Student: How can an antibody grip a sheet where greasy and aromatic side chains lie among acids and bases? The target is a YwqK family antitoxin from a Methylococcaceae bacterium.

Target: MLGLISVKLREIEANNVSNEKNGWVTEYYDNGEKKEEGFYQNGKLEGLLTVWGEDGQRQYEEHYKNGMLDGLLTMYAINGGWVHRIENYKAGQLEGMVQTFYEGGQVKMESEYKKGQKNGVTTWFFENGEVEVLTK

Starting antibody Fv: VH: QVQLQQSGAELMKPGASVKISCKATGYNITSVPMEWVKQRPGHGLEWIGEILTLLGKINYNEKFKGKATFTADTSSNTAYMQLSSLTSEDSAVYYCARGRRPSPRYINYWGQGTSVTVSS VL: DIKMTQSPSSMYASLGERVTITCKASQDVEFALSWFQQKPGKSPKTLIYRTIYLNDGVPSRFSGSGSGQDYSLTISSLEYEDMGIYYCLQQYSLPSTFGSGTKLEIK

This is the structural model for those sequences.
């Protein structure tokens, strides 16, 4: 009797105090497949966030610092789970290289960014690695 | 789970002001930006701006600076948009909307819309 | 401001037909492109975000593609419930800007 009441009161207090996400949090689709999973500190994403589609395939991974994109963002192709696109972020803005890839892993396109703005030209490659064209 | 409930339709006179509310349930409005969108018949959708309550920042589309003012009341989990100096050009449906995360920006959830009609 | 040129402005298509709607940006929007469906009297519904990813509950017959300045929404096999107006949105650069819309009707 005392133990049941005490457990229930602690559960209520914990839920009331911890309204925000903390620790590893996994969300699911109605079909039971993972939807997204990430680590939270005081309701803010920290470190890796992984997102899946309803078919259970990994869609993209993001890295966060204090709730803002910081580090690598990797996007996977819908049809095969291979890396289609990589973006680099600092404090929520594009910073560094943005690259897309052919299915074999060869670079298809690359651009450099500074503080969210394109810095220089975009280089496009043929699948054999030769430069196809430069665009602004 | 996430829901955005907007205030009801408004019939207004030219020169007046109107304040549209957007009450959020299923999340805290400080956790992600709130987007505001205008839709006039025959003119499609226009982004008015956003309020990032956590950062204390507001980004207005320059076209709507001086027309729209965003505020939020975190105790009621409600965002507001005020439209001032109303003209017939302000007759539209106005939406609040939000994404899942502060960045990158994208919109996943929409309010039901608030119709504002400015009579002549 | 980034201008989004959406085409066609309207179209008719048959049930089961493959439908493609396009958006062209006045500059690179770097995959920050979303697609919305709006039915009469309803709020918009997000279909696709980040160019290729389906929003929750969106049927797999919808798909997105594109890069740089050129983006497309495809319906692989048109169903009656797909009638409505379709909009693209770039959120790469502020202000965020929508395309002018594509009205899709079943003939």
């Amino acid at each position: 009797m005392l133990g049941l009441i005490s457990v229930k009161l602690r559960e209520i207090e914990a839920n009331n105090v911890s309204n925000e996400k903390n620790g590893w949090v996994t969300e699911y689709y109605d079909n039971g497949e993972k939807k997204e999973e990430g680590f939270y500190q005081n309701g803010k994403l920290e470190g890796l966030l992984t997102v899946w589609g309803e078919d259970g395939q990994r869609q993209y991974e993001e890295h966060y610092k204090n709730g803002m994109l910081d580090g690598l963002l990797t996007m996977y192709a819908i049809n095969g789970g291979w890396v289609h696109r990589i973006e680099n972020y600092k404090a929520g803005q594009l910073e560094g290289m943005v690259q897309t890839f052919y299915e074999g892993g060869q670079v298809k396109m690359e651009s450099e960014y500074k503080k969210g703005q394109k810095n220089g030209v975009t280089t496009w490659f043929f699948e054999n690695g030769e430069v196809e064209v430069l665009t602004k | 789970q996430v829901q955005l409930q907007q205030s009801g339709a408004e019939l207004m006179k030219p020169g007046a002001s109107v304040k549209i509310s957007c009450k959020a349930t299923g999340y805290n409005i400080t956790s992600v930006p709130m987007e505001w969108v205008k839709q006039r018949p025959g003119h499609g959708l226009e982004w008015i701006g956003e309020i990032l309550t956590l950062l204390g920042k507001i980004n207005y589309n320059e076209k709507f600076k001086g027309k729209a003012t965003f505020t939020a009341d975190t105790s009621s989990n409600t965002a507001y948009m005020q439209l001032s100096s109303l003209t017939s050009e302000d007759s539209a449906v106005y939406y609040c909307a939000r994404g899942r995360r502060p960045s990158p920006r994208y919109i996943n959830y929409w309010g039901q819309g608030t119709s504002v009609t400015v009579s002549s | 401001d980034i201008k989004m040129t959406q085409s066609p402005s309207s179209m008719y298509a048959s049930l089961g037909e493959r439908v493609t709607i396009t958006c062209k940006a006045s500059q690179d929007v770097e995959f920050a492109l979303s697609w919305f469906q709006q039915k009469p009297g309803k709020s918009p519904k997000t279909l696709i975000y980040r160019t290729i990813y389906l929003n929750d509950g969106v049927p797999s017959r919808f798909s997105g593609s594109g890069s740089g300045q050129d983006y497309s929404l495809t319906i692989s096999s048109l169903e009656y419930e797909d009638m409505g107006i379709y909009y693209c949105l770039q959120q790469y650069s502020l202000p965020s800007t929508f395309g002018s819309g594509t009205k899709l009707e079943i003939k």

Tutor: It has to cover the nonpolar patches while giving nearby charges suitable partners. The structures and binding effects here are computed estimates that await experimental confirmation. Numbering is sequential along each chain. Antibody residues are marked heavy or light, and the rest are the target's.

Student: Any predicted binding benefit from light Y53G?

Tutor: None, it is a large predicted liability. In CDR-L2, light Tyr53 lies against Gln59, Tyr60, Met75 and Ile78 and hydrogen-bonds to the backbone of Gln59 and Tyr76. Glycine has no side chain for either job, and no reliable pose emerges.

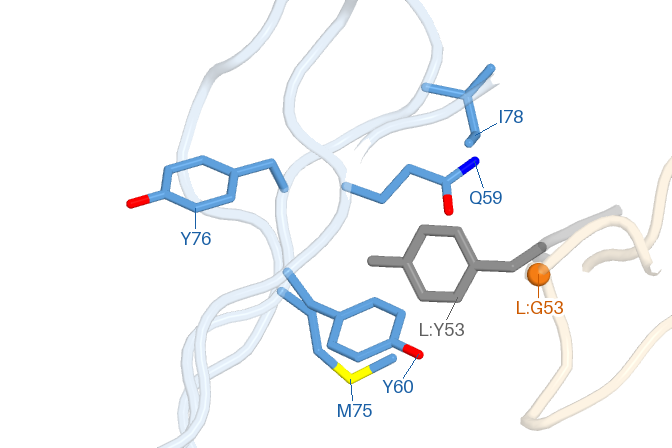
Light Y53G overlaid on the earlier pose near Tyr60 and Met75, with the old side chain gray, the new residue orange and the target blue. Here and below, any dashes link polar atoms that lie close in one sampled model; some don't hold up in repeat predictions, and the text doesn't count them.

Student: Is the interaction likely to be reinforced by heavy P104K + Y106N?

Tutor: No, likely undermined. In CDR-H3, heavy Lys104 keeps proline's contact with Leu69 and adds a hydrogen bond to Tyr89, but heavy Asn106 loses a faint touch on Tyr60. Heavy Arg100 also loses its salt bridge to Glu36. Neither mutation can be blamed alone.

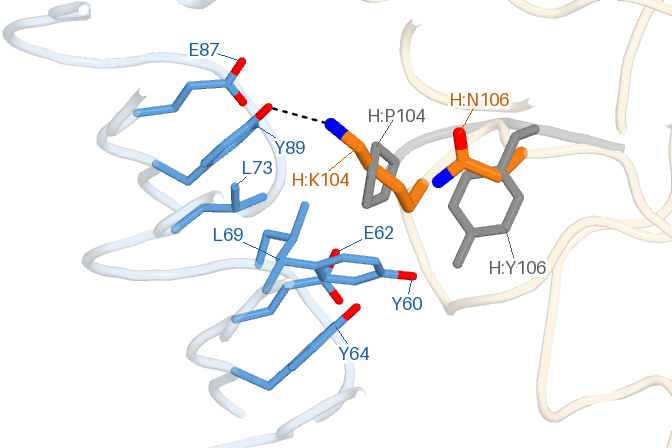
Heavy P104K + Y106N near Tyr60, Leu69 and Tyr89.

Student: Is light F31L + Y53S harmful or helpful to the complex?

Tutor: Very harmful, by prediction, leaving no dependable pose. Light Phe31 in CDR-L1 rests against Met75, His84 and Arg85, so removing both rings probably strips much of the cover around Met75.

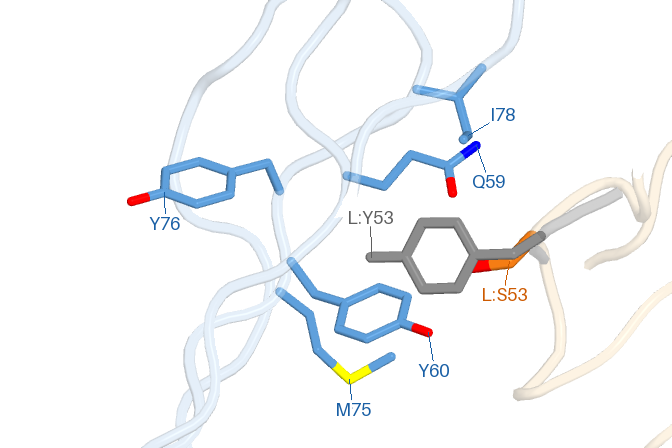
Light Y53S overlaid on the earlier pose near Gln59, Tyr60 and Met75.

Student: Would heavy S103T be expected to raise or lower binding relative to the incumbent?

Tutor: Raise it, most likely, so it becomes the incumbent. Heavy Ser103's backbone hydrogen bond to Tyr64 gives way to glancing contacts with Tyr64, Leu69 and Gly92. The pose shifts, and light Tyr92 reaches Leu94 and the Gly116 backbone, though light Glu30 loses its salt bridge to Lys118. The gain may come from this reseating.

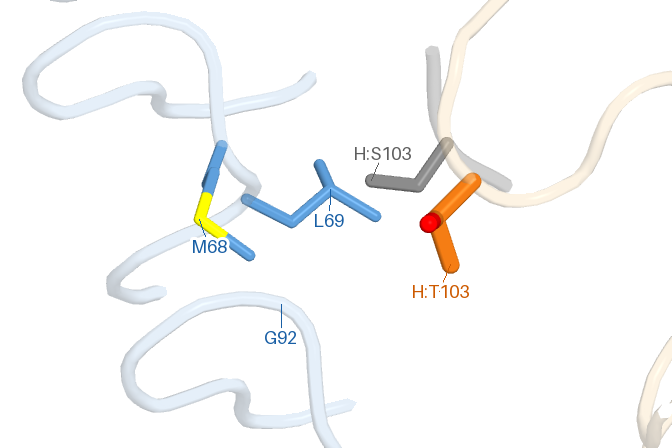
Heavy S103T near Met68, Leu69 and Gly92.

Student: Any benefit from heavy L54Q + light I52V?

Tutor: None, the pair is a predicted liability. Heavy Gln54 in CDR-H2 keeps leucine's contact with Lys44 but loses Gly43, while the shorter light Val52 no longer reaches Ile78. Reduced nonpolar contact at either site could be responsible.

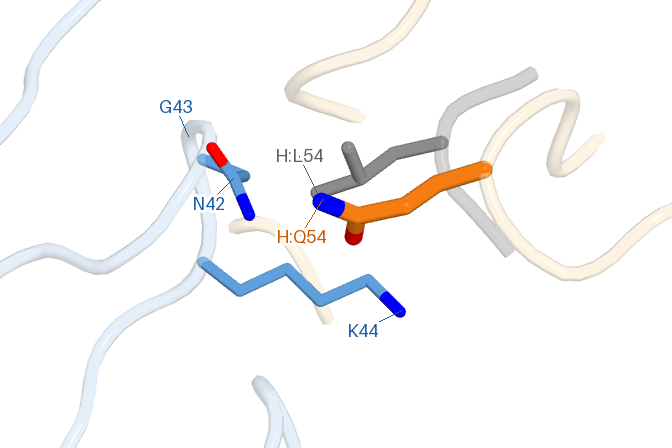
Heavy L54Q near Gly43 and Lys44.

Student: Is heavy N28S + N108D likely to reinforce the interaction?

Tutor: No, it likely undermines it severely. Serine loses the hydrogen bond from heavy Asn28, in CDR-H1, to the Asn19 backbone. Heavy position 108 has no lasting contact either way, and light Tyr49 slips off Tyr60. These changes hardly explain so large a drop.

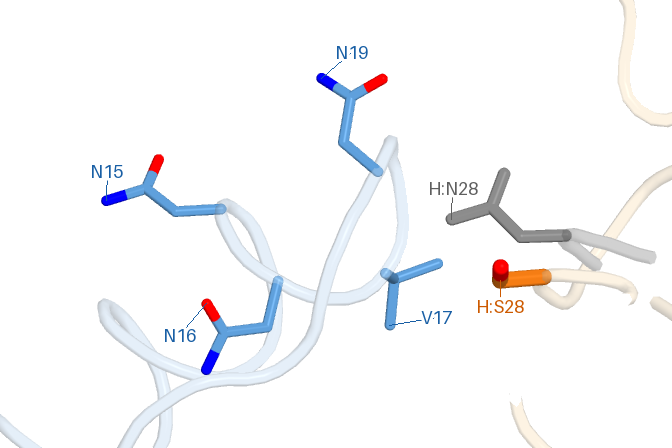
Heavy N28S near Asn19.

Student: Is heavy T103V harmful or helpful?

Tutor: Harmful, in the prediction. Valine settles against Leu69, but light Tyr92 leaves Leu94 and Gly116. Since threonine outranks both serine and valine, branching and a hydroxyl may matter together.

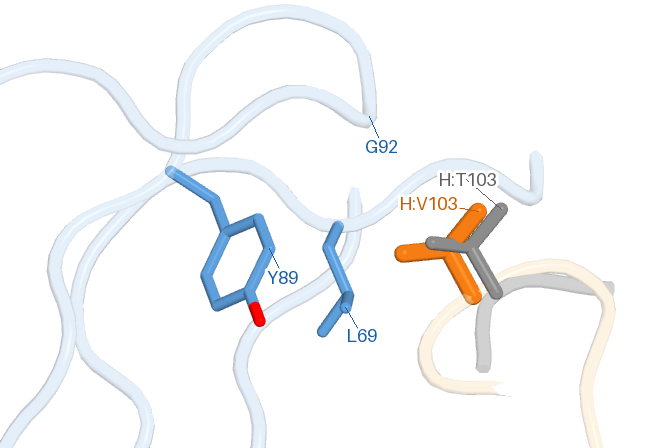
Heavy T103V near Leu69, Tyr89 and Gly92.

Student: Would light F31L alone be expected to raise or lower binding?

Tutor: Lower it, most likely. Leucine keeps Met75 and Arg85 but loses His84, and the pose moves. A broad, flat ring seems to span this patch better.

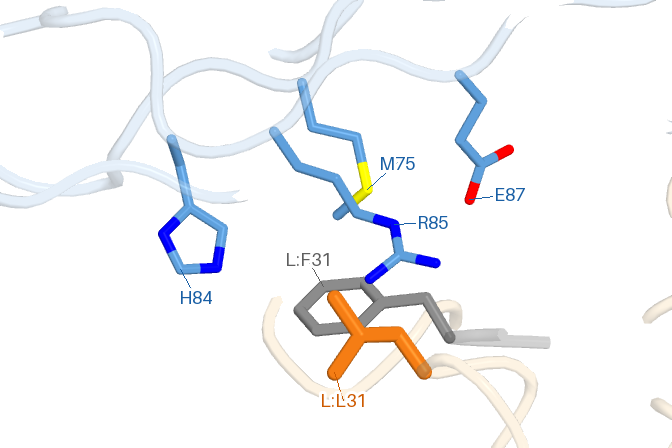
Light F31L near Met75, His84 and Arg85.

Student: Any benefit from heavy P102T?

Tutor: None, a loss is predicted. Heavy Pro102 only grazes Gly67, and threonine makes no lasting contact. Proline may matter mainly for stiffening CDR-H3.

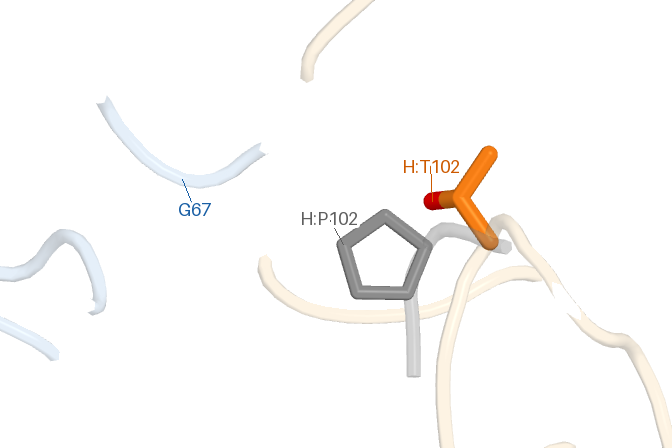
Heavy P102T near Gly67.

Student: Is the interaction likely to be reinforced by heavy P102E + P104G?

Tutor: No, likely undermined. Heavy Glu102 just brushes Tyr64 and Gly67, and heavy Gly104 loses proline's slight contact with Leu69. Replacing both prolines plausibly loosens the loop.

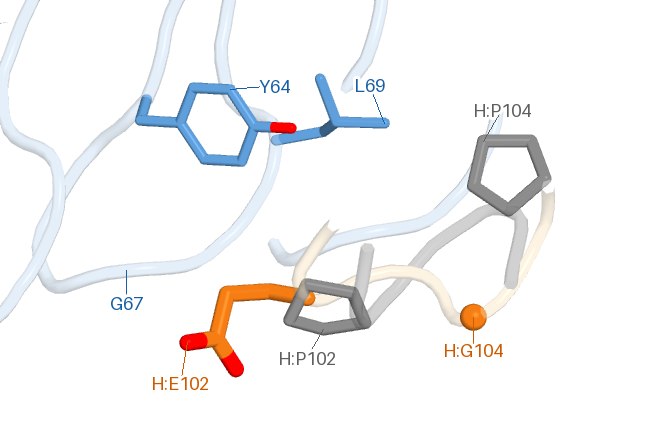
Heavy P102E + P104G near Tyr64, Gly67 and Leu69.

Student: Is light E30D harmful or helpful?

Tutor: Harmful, as modelled. Aspartate keeps the salt bridge and backbone hydrogen bond to Arg85 and the hydrogen bond to Tyr113, but loses glutamate's packing against Leu94 and Tyr113. The extra methylene apparently matters even when the charge is unchanged.

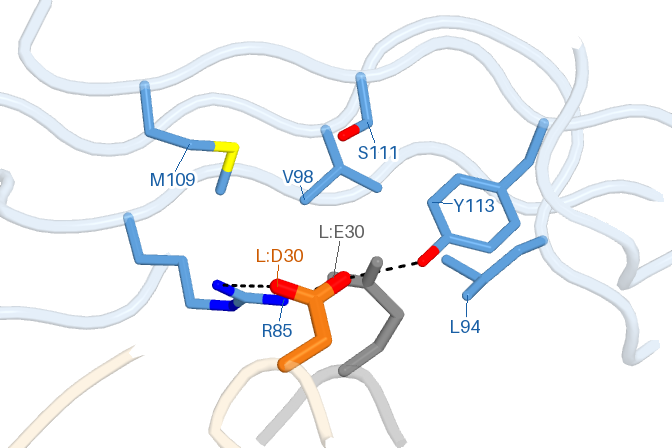
Light E30D near Arg85, Leu94 and Tyr113.

Student: Is light Y92F predicted to raise or lower binding?

Tutor: Raise it, most likely, and it joins the incumbent. This CDR-L3 ring gives up its hydrogen bond to Gly116, keeps Leu94 and now lies against Tyr113. Without the hydroxyl, it may be freer to settle into that nonpolar patch.

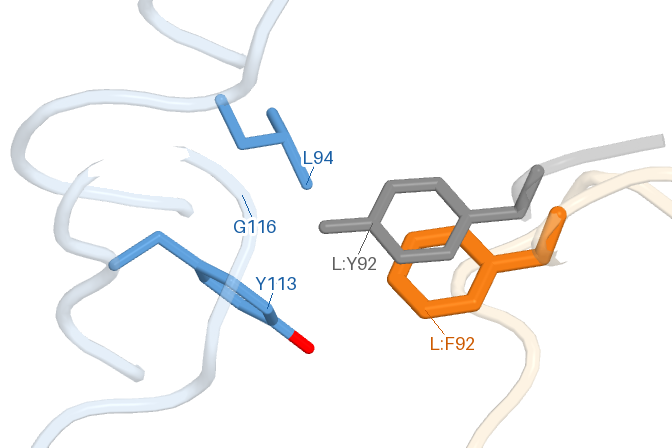
Light Y92F near Leu94, Tyr113 and Gly116.

Student: Any benefit from heavy R100K?

Tutor: No predicted benefit and no harm, so arginine stays. Its salt bridge to Glu36 gives way to lysine's faint contacts with Glu36 and Tyr60. That bridge may be dispensable, or offset by new contacts with Asn19 and Met68 elsewhere.

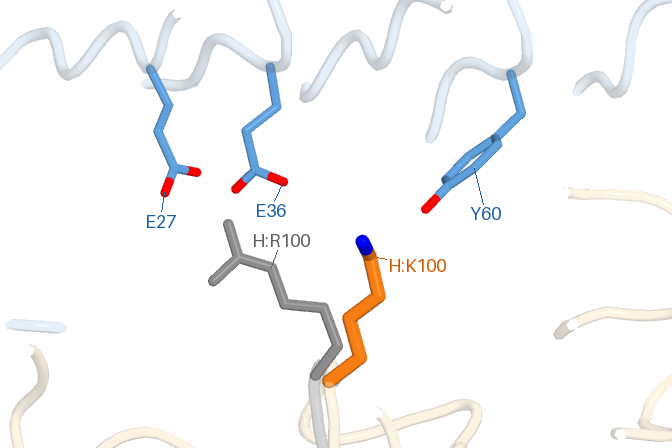
Heavy R100K near Glu36 and Tyr60.

Student: Is light E30D + F31R likely to reinforce the interaction?

Tutor: No, it likely undermines it badly, and the antibody adopts a different pose. Light Asp30 still pairs with Arg85 but leaves Tyr113, while light Arg31 meets Ile78 instead of the ring's former partners. A positive charge may be unwelcome beside Arg85, though the arginine is not tried alone.

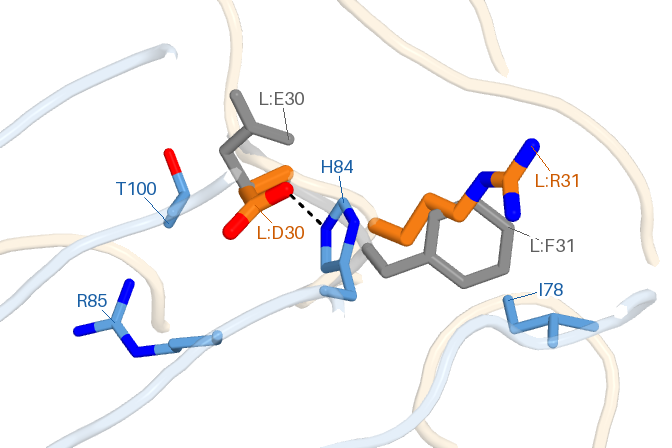
Light E30D + F31R near Ile78, His84 and Arg85, with the old binder overlaid on the new pose.

Student: Is heavy P33G harmful or helpful?

Tutor: Neither, it is predicted to be roughly neutral. This CDR-H1 position makes no lasting target contact with either residue, and proline stays.

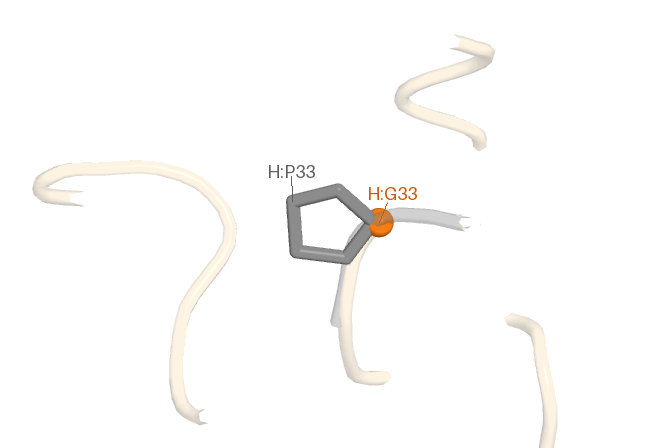
Heavy P33G, with no target residue close enough to draw.

Student: Would light A32K + I52E be expected to raise or lower binding?

Tutor: Raise it, most likely, and both are kept. Where alanine made no lasting contact, light Lys32 forms a salt bridge with Glu87 and a hydrogen bond to Tyr89, despite sitting near Arg85. Light Glu52 keeps isoleucine's contacts with Met75 and Ile78 and adds a hydrogen bond to His84. These gains seem to outweigh light Tyr53 leaving Tyr76 and Ile78, and light Phe92 leaving Leu94, but the credit cannot be divided.

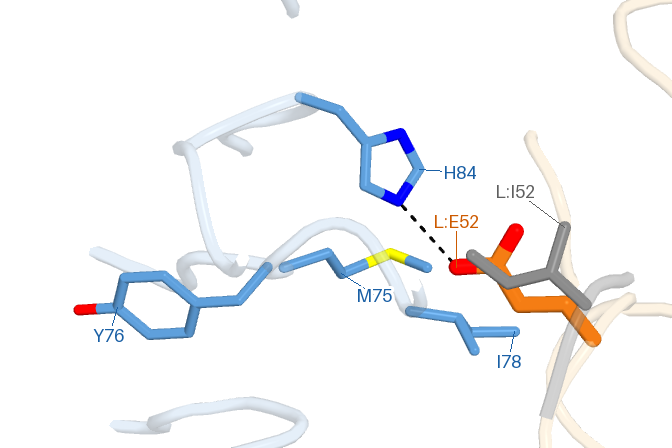
Light I52E near Met75, Ile78 and His84.

Student: Any benefit from light F92Q?

Tutor: None, it is a large predicted liability. The ring's contact with Tyr113 gives way to glutamine skimming Leu94, Tyr113 and Gly116, and light Glu52 loses Met75. A flexible amide seems a poor substitute for an aromatic face.

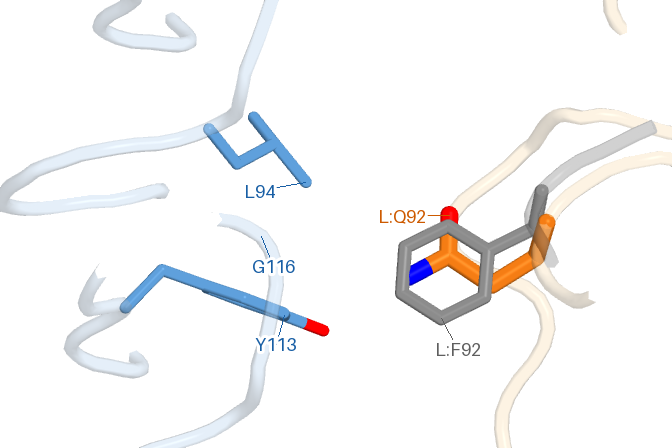
Light F92Q near Leu94, Tyr113 and Gly116.

Student: Which design comes out best?

Tutor: The one with heavy S103T and light A32K + I52E + Y92F. It is predicted to bind far better than the start, with a confidently modelled interface.

Final design: VH: QVQLQQSGAELMKPGASVKISCKATGYNITSVPMEWVKQRPGHGLEWIGEILTLLGKINYNEKFKGKATFTADTSSNTAYMQLSSLTSEDSAVYYCARGRRPTPRYINYWGQGTSVTVSS VL: DIKMTQSPSSMYASLGERVTITCKASQDVEFKLSWFQQKPGKSPKTLIYRTEYLNDGVPSRFSGSGSGQDYSLTISSLEYEDMGIYYCLQQFSLPSTFGSGTKLEIK

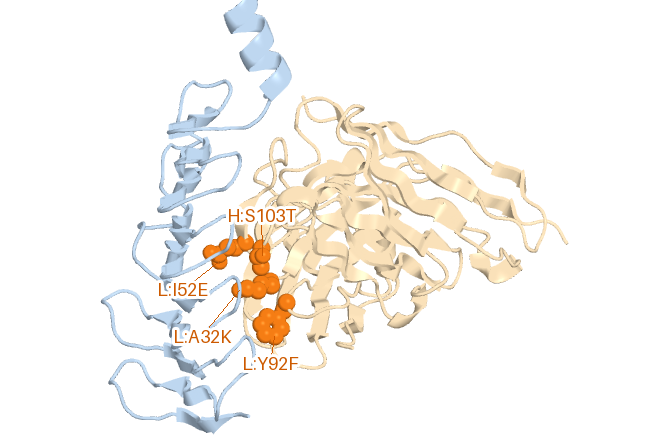
The whole final complex, with the target pale blue, the binder pale orange and the side chains that differ from the start as orange spheres.

Student: So what does this target want?

Tutor: The predictions favor aromatic cover from the light chain: light Tyr53 over Tyr60 and Met75, light Phe31 across Met75, His84 and Arg85, and light Phe92 against Tyr113. They favor long charged side chains with partners in reach, namely light Glu30 at Arg85 and, as a pair, light Lys32 at Glu87 with light Glu52 at His84. In CDR-H3 they prefer heavy Thr103 and heavy Pro102.

The modelled interface also keeps salt bridges from heavy Arg101 to Glu36, light Asp28 to Lys118, light Arg50 to Glu62 and light Asp56 to Lys35, though none is probed by mutation. The predictions argue against replacing those rings with small, aliphatic or polar residues, shortening light Glu30, or loosening the CDR-H3 loop.